The target is prephenate dehydrogenase from Parashewanella, and the sequence used here may represent a single domain of the protein. The site is a largely helical surface formed by two stretches of the chain, one near each end.

Target sequence: MSYQKVLEQIHQNLQLAYRKAIDLDSQLDGLKQEGKGKFSQIFNEDMGFVTKSNRFKPYVLELVEEFEELKQMPNLAESDITEIVARLGVVLQTQQAFKQQVK

The binder is a nanobody of 121 residues that meets the site through its loops CDR1, CDR2 and CDR3.

Starting design: EVQLVESGGGLVQPGGSLRLSCAASGSTFRIYNLAWYRQAPGKGRELVAGILSNGGTQYADSVKGRFTISRDNAKNTLYLQMNSLRPEDTAVYYCAFLALSLGDLLLQDYWGQGTLVTVSS

Computed backbone of the complex, before any changes:
Amino acid sequence: MSYQKVLEQIHQNLQLAYRKAIDLDSQLDGLKQEGKGKFSQIFNEDMGFVTKSNRFKPYVLELVEEFEELKQMPNLAESDITEIVARLGVVLQTQQAFKQQVK
Amino acid sequence: EVQLVESGGGLVQPGGSLRLSCAASGSTFRIYNLAWYRQAPGKGRELVAGILSNGGTQYADSVKGRFTISRDNAKNTLYLQMNSLRPEDTAVYYCAFLALSLGDLLLQDYWGQGTLVTVSS
């Protein structure tokens, strides 16, 4: 089975998630300087990542590393795709939820 | 082309239950994150529930504990079990075949036509 379309979609969404991470991490830094560190609590939940961080960029970079490894696999399995798609969904949703809270 | 067809809407009294279904055509149902959105008249669309490609679920605070999202990959069907319905749940409900995002409108390609749920005494 060819996964080329979904790999292109993962790539595009990783680029989006990275751009959002830069912007939102800057907002998190500003909020901490104002004494409003409570917004970092969105990272307290188990996100299913090896990374543990109070910023978005490290989570996106973990997915980027996994995506690059996945692209080089000679026998790409559907389970490899579903796992990265699920975790990318978690990151994007968390970014959206944070953005809605801080307006 | 992917087509999504919602069904199961209707008129129900407060406290009642409905089960929505979304039948999908297409070969890639299993690998995408899926969601239910709703839109009340004159309001914006809001995420109701999402289900990740690995089975993880999430819910809007307003429906948590009352609604259950599920998927049957063998039948290419997404479900929403709605219990303890309230008048504020009245809306057109849409299933969405969102490639990689549950809360972002980057992918407008795959939306159903919607099914109306009316909760009224």

Residues are numbered sequentially along each chain, without an antibody numbering scheme. All structures and binding outcomes described here come from computation, and none has been measured.

## Trial 1: N33W and S53Y

Binder Asn33 hydrogen-bonds to the backbone of target Val85, and binder Ser53 to that of target Thr82 and Ala86. With both made aromatic, the modelled interaction gets much weaker. No reliable pose emerges, possibly because large rings cannot fit so close to the helix.

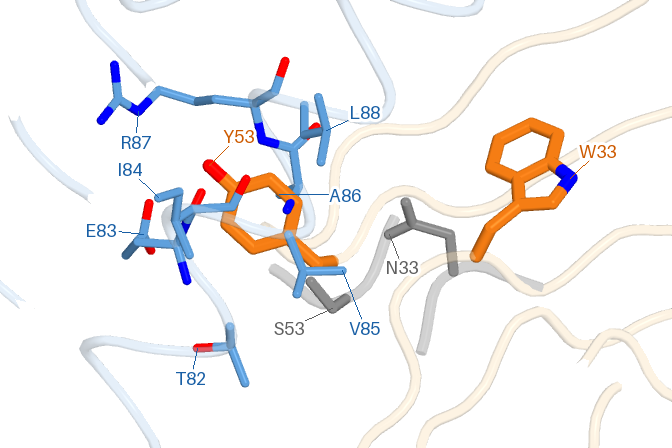
N33W and S53Y are overlaid on the earlier pose near target Thr82, Val85 and Ala86, with old side chains gray, new ones orange and target residues blue. Only one of the repeated predictions is pictured each time, with dashes for its possible hydrogen bonds; the text goes by what most predictions agree on, which may be fewer bonds.

## Trial 2: R30G, S53R and L100K

Besides Ser53, this trial changes binder Arg30, which forms a salt bridge with target Glu78, and binder Leu100, which rests against target Gln9, Ile10, Asn13 and Leu88. The variant is expected to be a much weaker binder, and its placement is uncertain. Losing the salt bridge or burying new charges could each contribute.

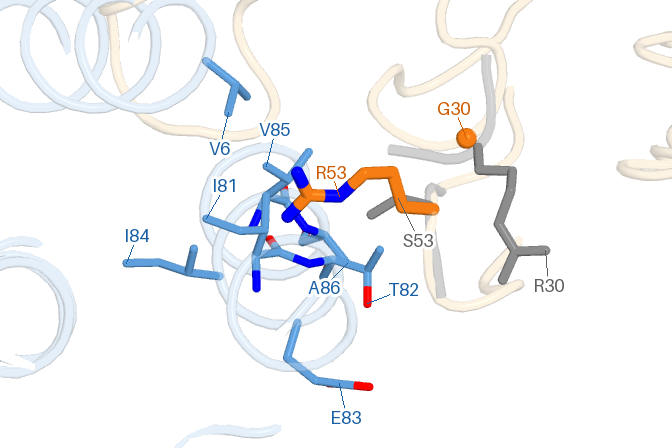
R30G and S53R are overlaid on the earlier pose near target Val6, Thr82 and Ala86.

## Trial 3: I31F

Binder Ile31 sits among target Val6, Glu78, Ile81 and Thr82. Phenylalanine in its place is predicted to be harmful in this design. The side chain remains hydrophobic, and without a dependable pose the contacts offer no explanation.

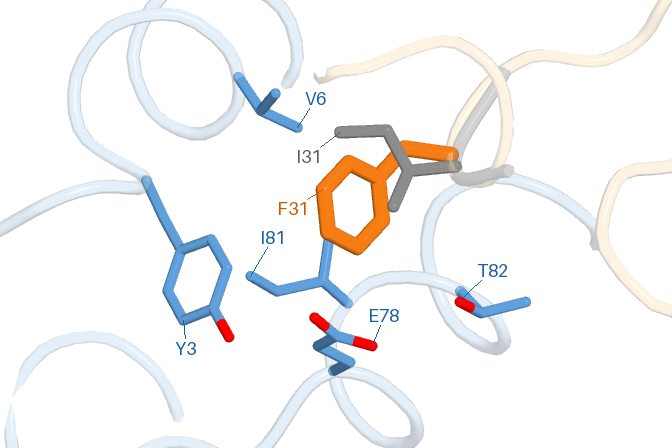
I31F is shown with target Tyr3, Val6, Glu78, Ile81 and Thr82.

## Trial 4: I31Y and L100M

Binder Ile31 and Leu100, which each touch both stretches of the site, become tyrosine and methionine. The modelled interaction gets much weaker, and no clear binding geometry remains. A hydroxyl in a largely nonpolar patch may be costly, but its effect cannot be separated from that of the methionine.

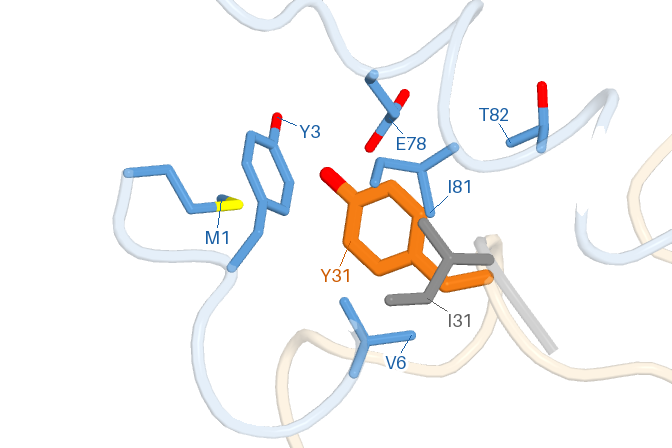
I31Y is overlaid on the earlier pose near target Tyr3, Val6 and Ile81.

## Trial 5: R30F, L52I and Y110R

In the binder, Arg30 pairs with target Glu78, Leu52 grazes target Ala86 and Val90, and Tyr110 hydrogen-bonds to target Lys5. Replacing all three is predicted to be harmful. The new contacts are unresolved, although the lost charge pair and an arginine placed near a lysine are plausible causes.

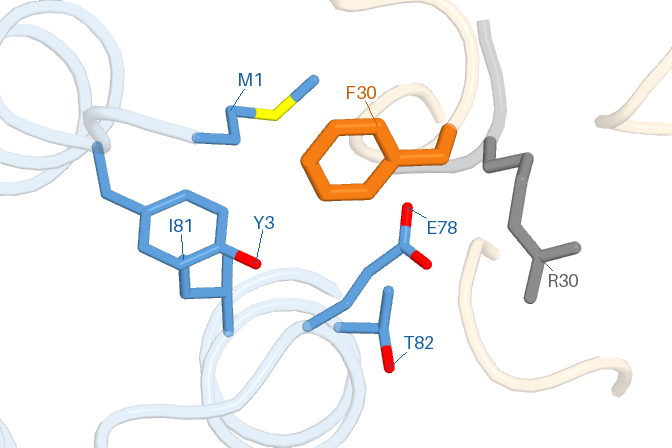
R30F is shown with target Met1, Tyr3 and Glu78.

## Trial 6: N33W

Here only binder Asn33 changes, the residue that touches target Val85 and bonds to its backbone. The variant is expected to be a much weaker binder and cannot be placed reliably. This mutation therefore suffices for a large loss, probably because tryptophan cannot reproduce the close hydrogen bond of a small amide.

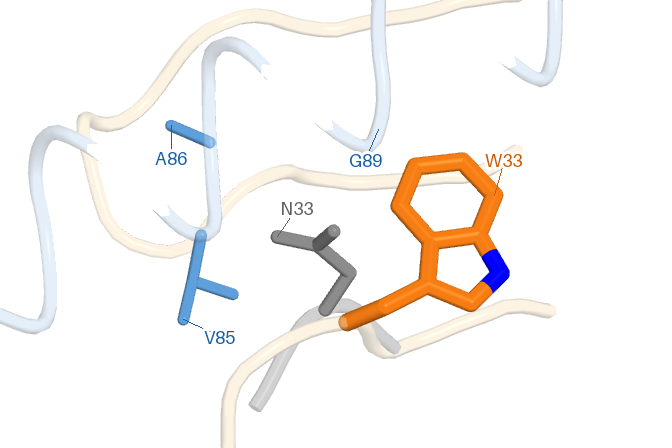
N33W is overlaid on the earlier pose near target Val85, Ala86 and Gly89.

## Trial 7: L102M

Binder Leu102 only brushes target Gln93. Methionine here is predicted to be harmless, though it brings no gain and is not kept. It makes no persistent contact, which suggests a peripheral position.

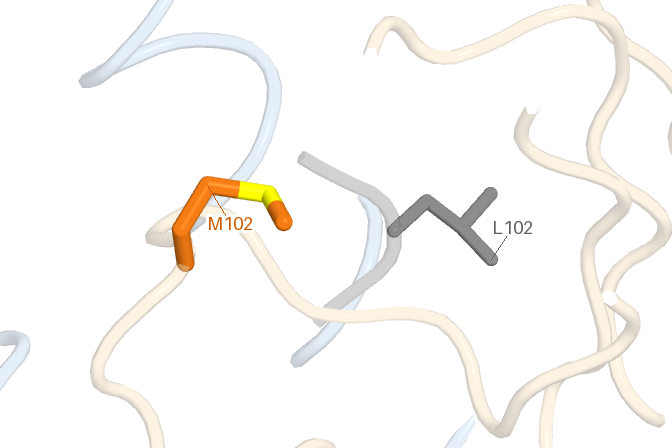
L102M is shown with the old binder overlaid on the new pose and no target residue near enough to draw.

## Trial 8: A99V and G103K

Two small CDR3 residues are enlarged: Ala99, in marginal contact with target Val85, and Gly103, which has no regular partner. The modelled interaction gets much weaker, leaving the pose undefined. Valine may crowd the interface, or the loop may need the flexibility of glycine.

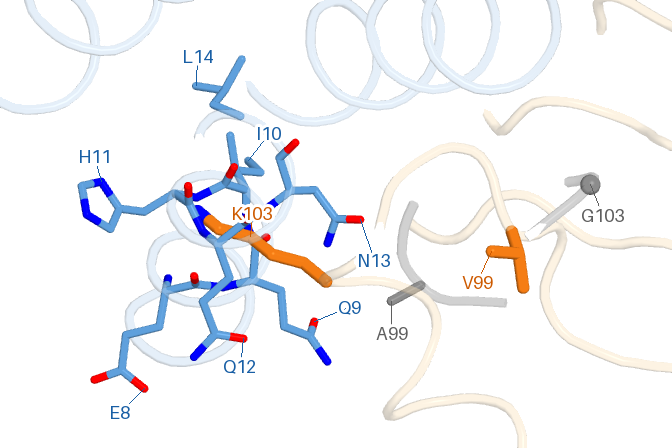
A99V and G103K are overlaid on the earlier pose near target Gln9, Gln12 and Asn13.

## Trial 9: S53A and S101I

Binder Ser53 bonds to the target backbone at Thr82 and Ala86, while binder Ser101 scarcely reaches target Leu92. With both replaced, the variant is expected to be a much stronger binder and becomes the best design so far.

Ala53 lies against target Thr82 and Val85. Ile101 touches target Leu16, and its backbone hydrogen-bonds to target Asn13. A snug methyl group and a new anchor for CDR3 may both help, but neither is tested alone.

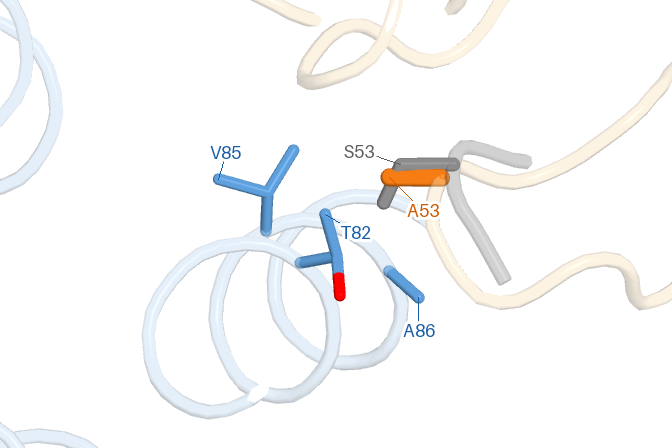
S53A is shown with target Thr82, Val85 and Ala86.

## Trial 10: I31R, A53I and A99V

In the updated binder, Ile31 occupies the patch around target Val6 and Ile81, Ala53 meets target Thr82 and Val85, and Ala99 meets target Gly89. Mutating them together is predicted to be very harmful. No trustworthy pose results, perhaps because a charge enters a nonpolar patch while branched side chains enter tight spaces.

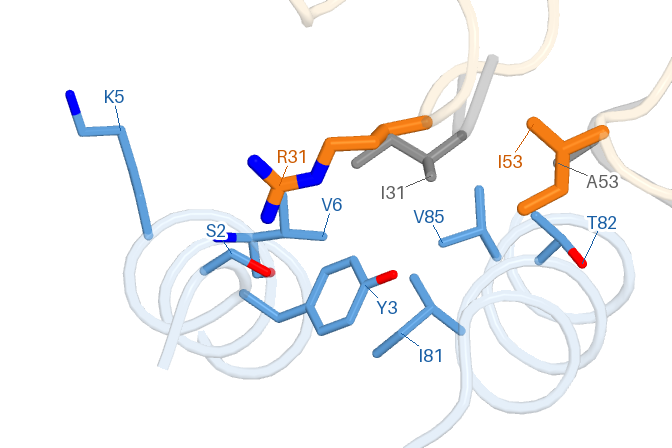
I31R and A53I are overlaid on the earlier pose near target Val6, Ile81, Thr82 and Val85.

## Trial 11: A53G and I101G

Glycines remove the binder side chains that touch target Thr82 and Val85 (Ala53) and target Leu16 (Ile101). The modelled interaction gets much weaker, with no settled arrangement of the chains. Lost packing and looser loops are both reasonable explanations.

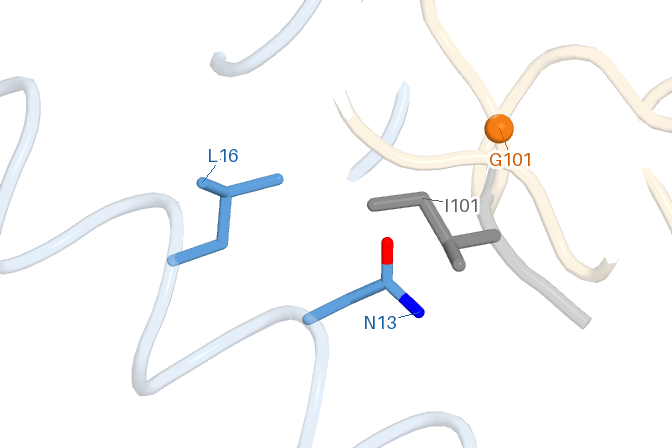
I101G is shown with target Asn13 and Leu16.

## Trial 12: Y32R and L100I

Binder Tyr32 hydrogen-bonds to target Gln9, and binder Leu100 now contacts target Asn13 and Val85. The double mutant is expected to be a much weaker binder. Its contacts cannot be assigned, but either the added charge or the branching of isoleucine near the backbone could disturb the fit.

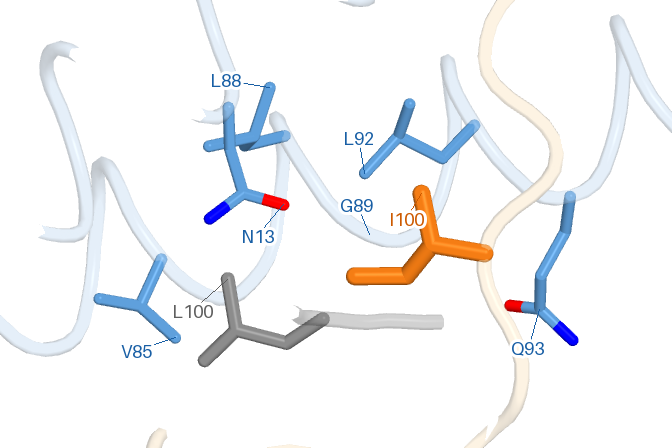
L100I is overlaid on the earlier pose near target Asn13, Val85 and Leu88.

## Trial 13: N33R, L100V and L102T

Binder Asn33 and Leu100 both touch target Val85, whereas binder Leu102 has no stable contact. Changing the three is predicted to be very harmful, and the pose becomes uncertain. Arginine, like tryptophan, may be too large for position 33, and valine may be too short for position 100.

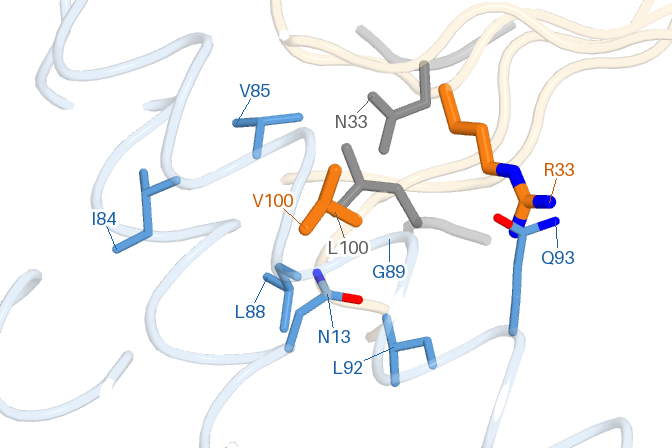
N33R and L100V are overlaid on the earlier pose near target Asn13, Val85 and Leu88.

## Trial 14: I101N

Binder Ile101 contacts target Leu16 and bonds through its backbone to target Asn13. With asparagine, the modelled interaction gets stronger, and this variant is now the best design so far. The backbone bond persists while the Leu16 contact disappears. That packing thus seems dispensable, and a polar side chain may better suit a partly exposed position.

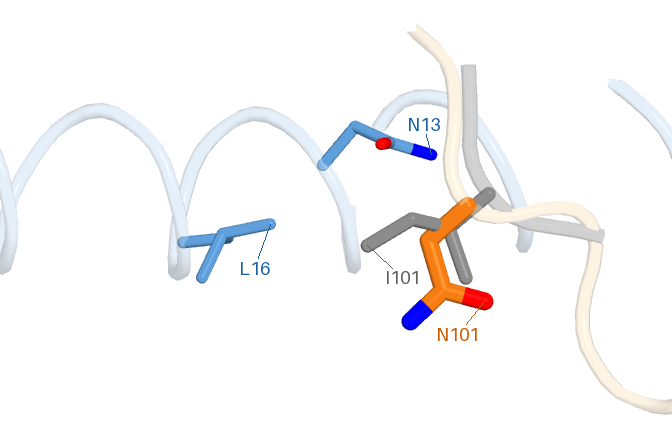
I101N is shown with target Asn13 and Leu16.

## Trial 15: I31F, L102M and L105N

Binder Ile31 still lies among target Val6, Glu78, Ile81 and Thr82. In CDR3, Leu102 skims target Gln9 and Leu105 has no lasting contact. The three mutations together are predicted to be helpful and are carried forward.

Phe31 keeps the old partners and adds target Tyr3, while Met102 and Asn105 make no consistent contact. Elsewhere, binder Thr28, Ala99 and Leu106 gain contacts with target Val6, Leu92 and Gln12, respectively, and binder Tyr32 loses its hold on target Gln9. Aromatic packing may contribute, but I31F alone is unfavorable in trial 3, so its effect appears to depend on the accompanying or previously retained mutations.

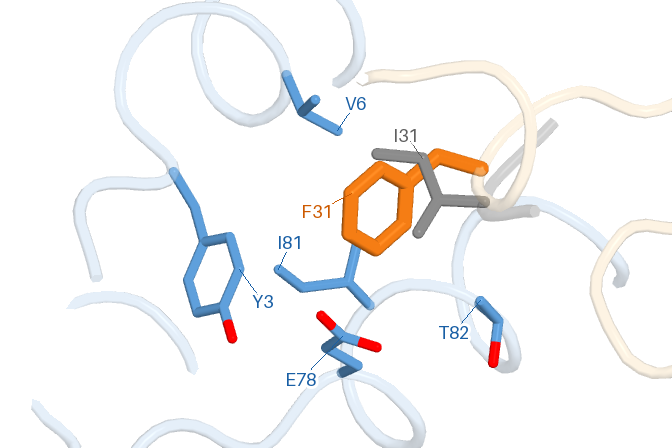
I31F is shown among target Tyr3, Val6, Glu78, Ile81 and Thr82.

## Trial 16: L98Q

Binder Leu98 rests against target Gln93. Glutamine here is predicted to be very harmful and is not retained. It hydrogen-bonds to Gln93, and binder Tyr32 regains its bond to target Gln9, but the pose shifts and binder Ala99 loses contact with target Gly89, Leu92 and Gln93. The added hydrogen bonds apparently fail to repay the lost packing.

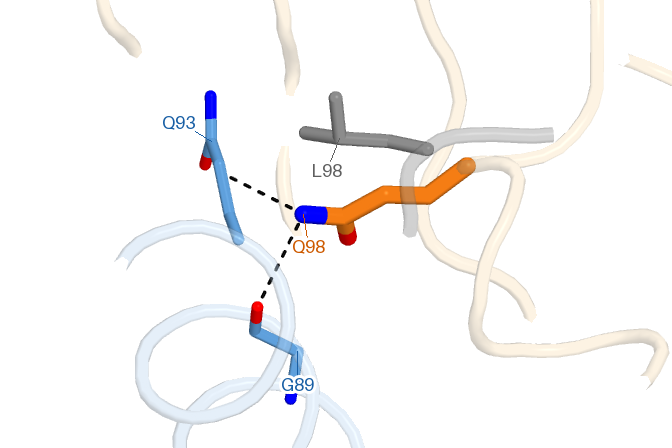
L98Q is shown with target Gly89 and Gln93.

## The final design and the target's preferences

The best design overall comes from trial 15 and carries I31F, S53A, S101N, L102M and L105N. It is expected to be a much stronger binder than the starting design, and its interface is modelled with confidence.

Final design: EVQLVESGGGLVQPGGSLRLSCAASGSTFRFYNLAWYRQAPGKGRELVAGILANGGTQYADSVKGRFTISRDNAKNTLYLQMNSLRPEDTAVYYCAFLALNMGDNLLQDYWGQGTLVTVSS

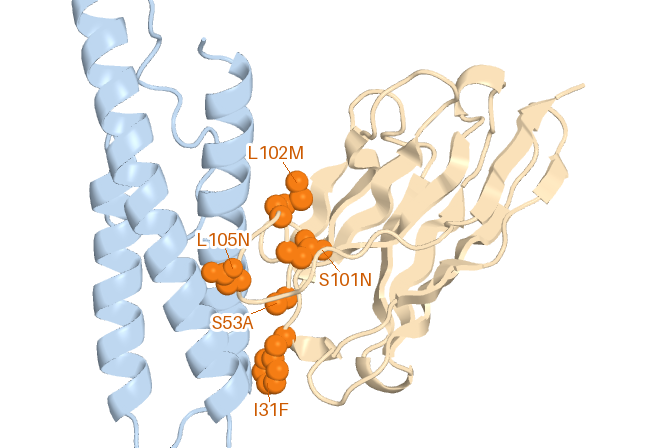
The final complex is shown with the target pale blue, the binder pale orange and side chains that differ from the start as orange spheres.

In CDR1, the predictions favor Arg30 opposite target Glu78, a compact Asn33 bonded to the backbone of target Val85, and a hydrophobic residue at position 31, where phenylalanine suits the final context. In CDR2, they favor a small Ala53 against target Thr82 and Val85, with Leu52 on target Ala86 and the amides of Asn54 and Gln58 bonding to target Glu83 and Gln93. In CDR3, nonpolar Leu98, Ala99 and Leu100 cover the target helix from Val85 to Gln93, while positions 101 and 105 accept asparagine and position 102 accepts methionine.

The clearest mutations to avoid in the binder are tryptophan at position 33 and glutamine at position 98. The predictions also disfavor removing Arg30, putting tyrosine or arginine at 31, adding bulk at 53 or 99, and replacing Leu100, although that evidence comes only from combined mutations.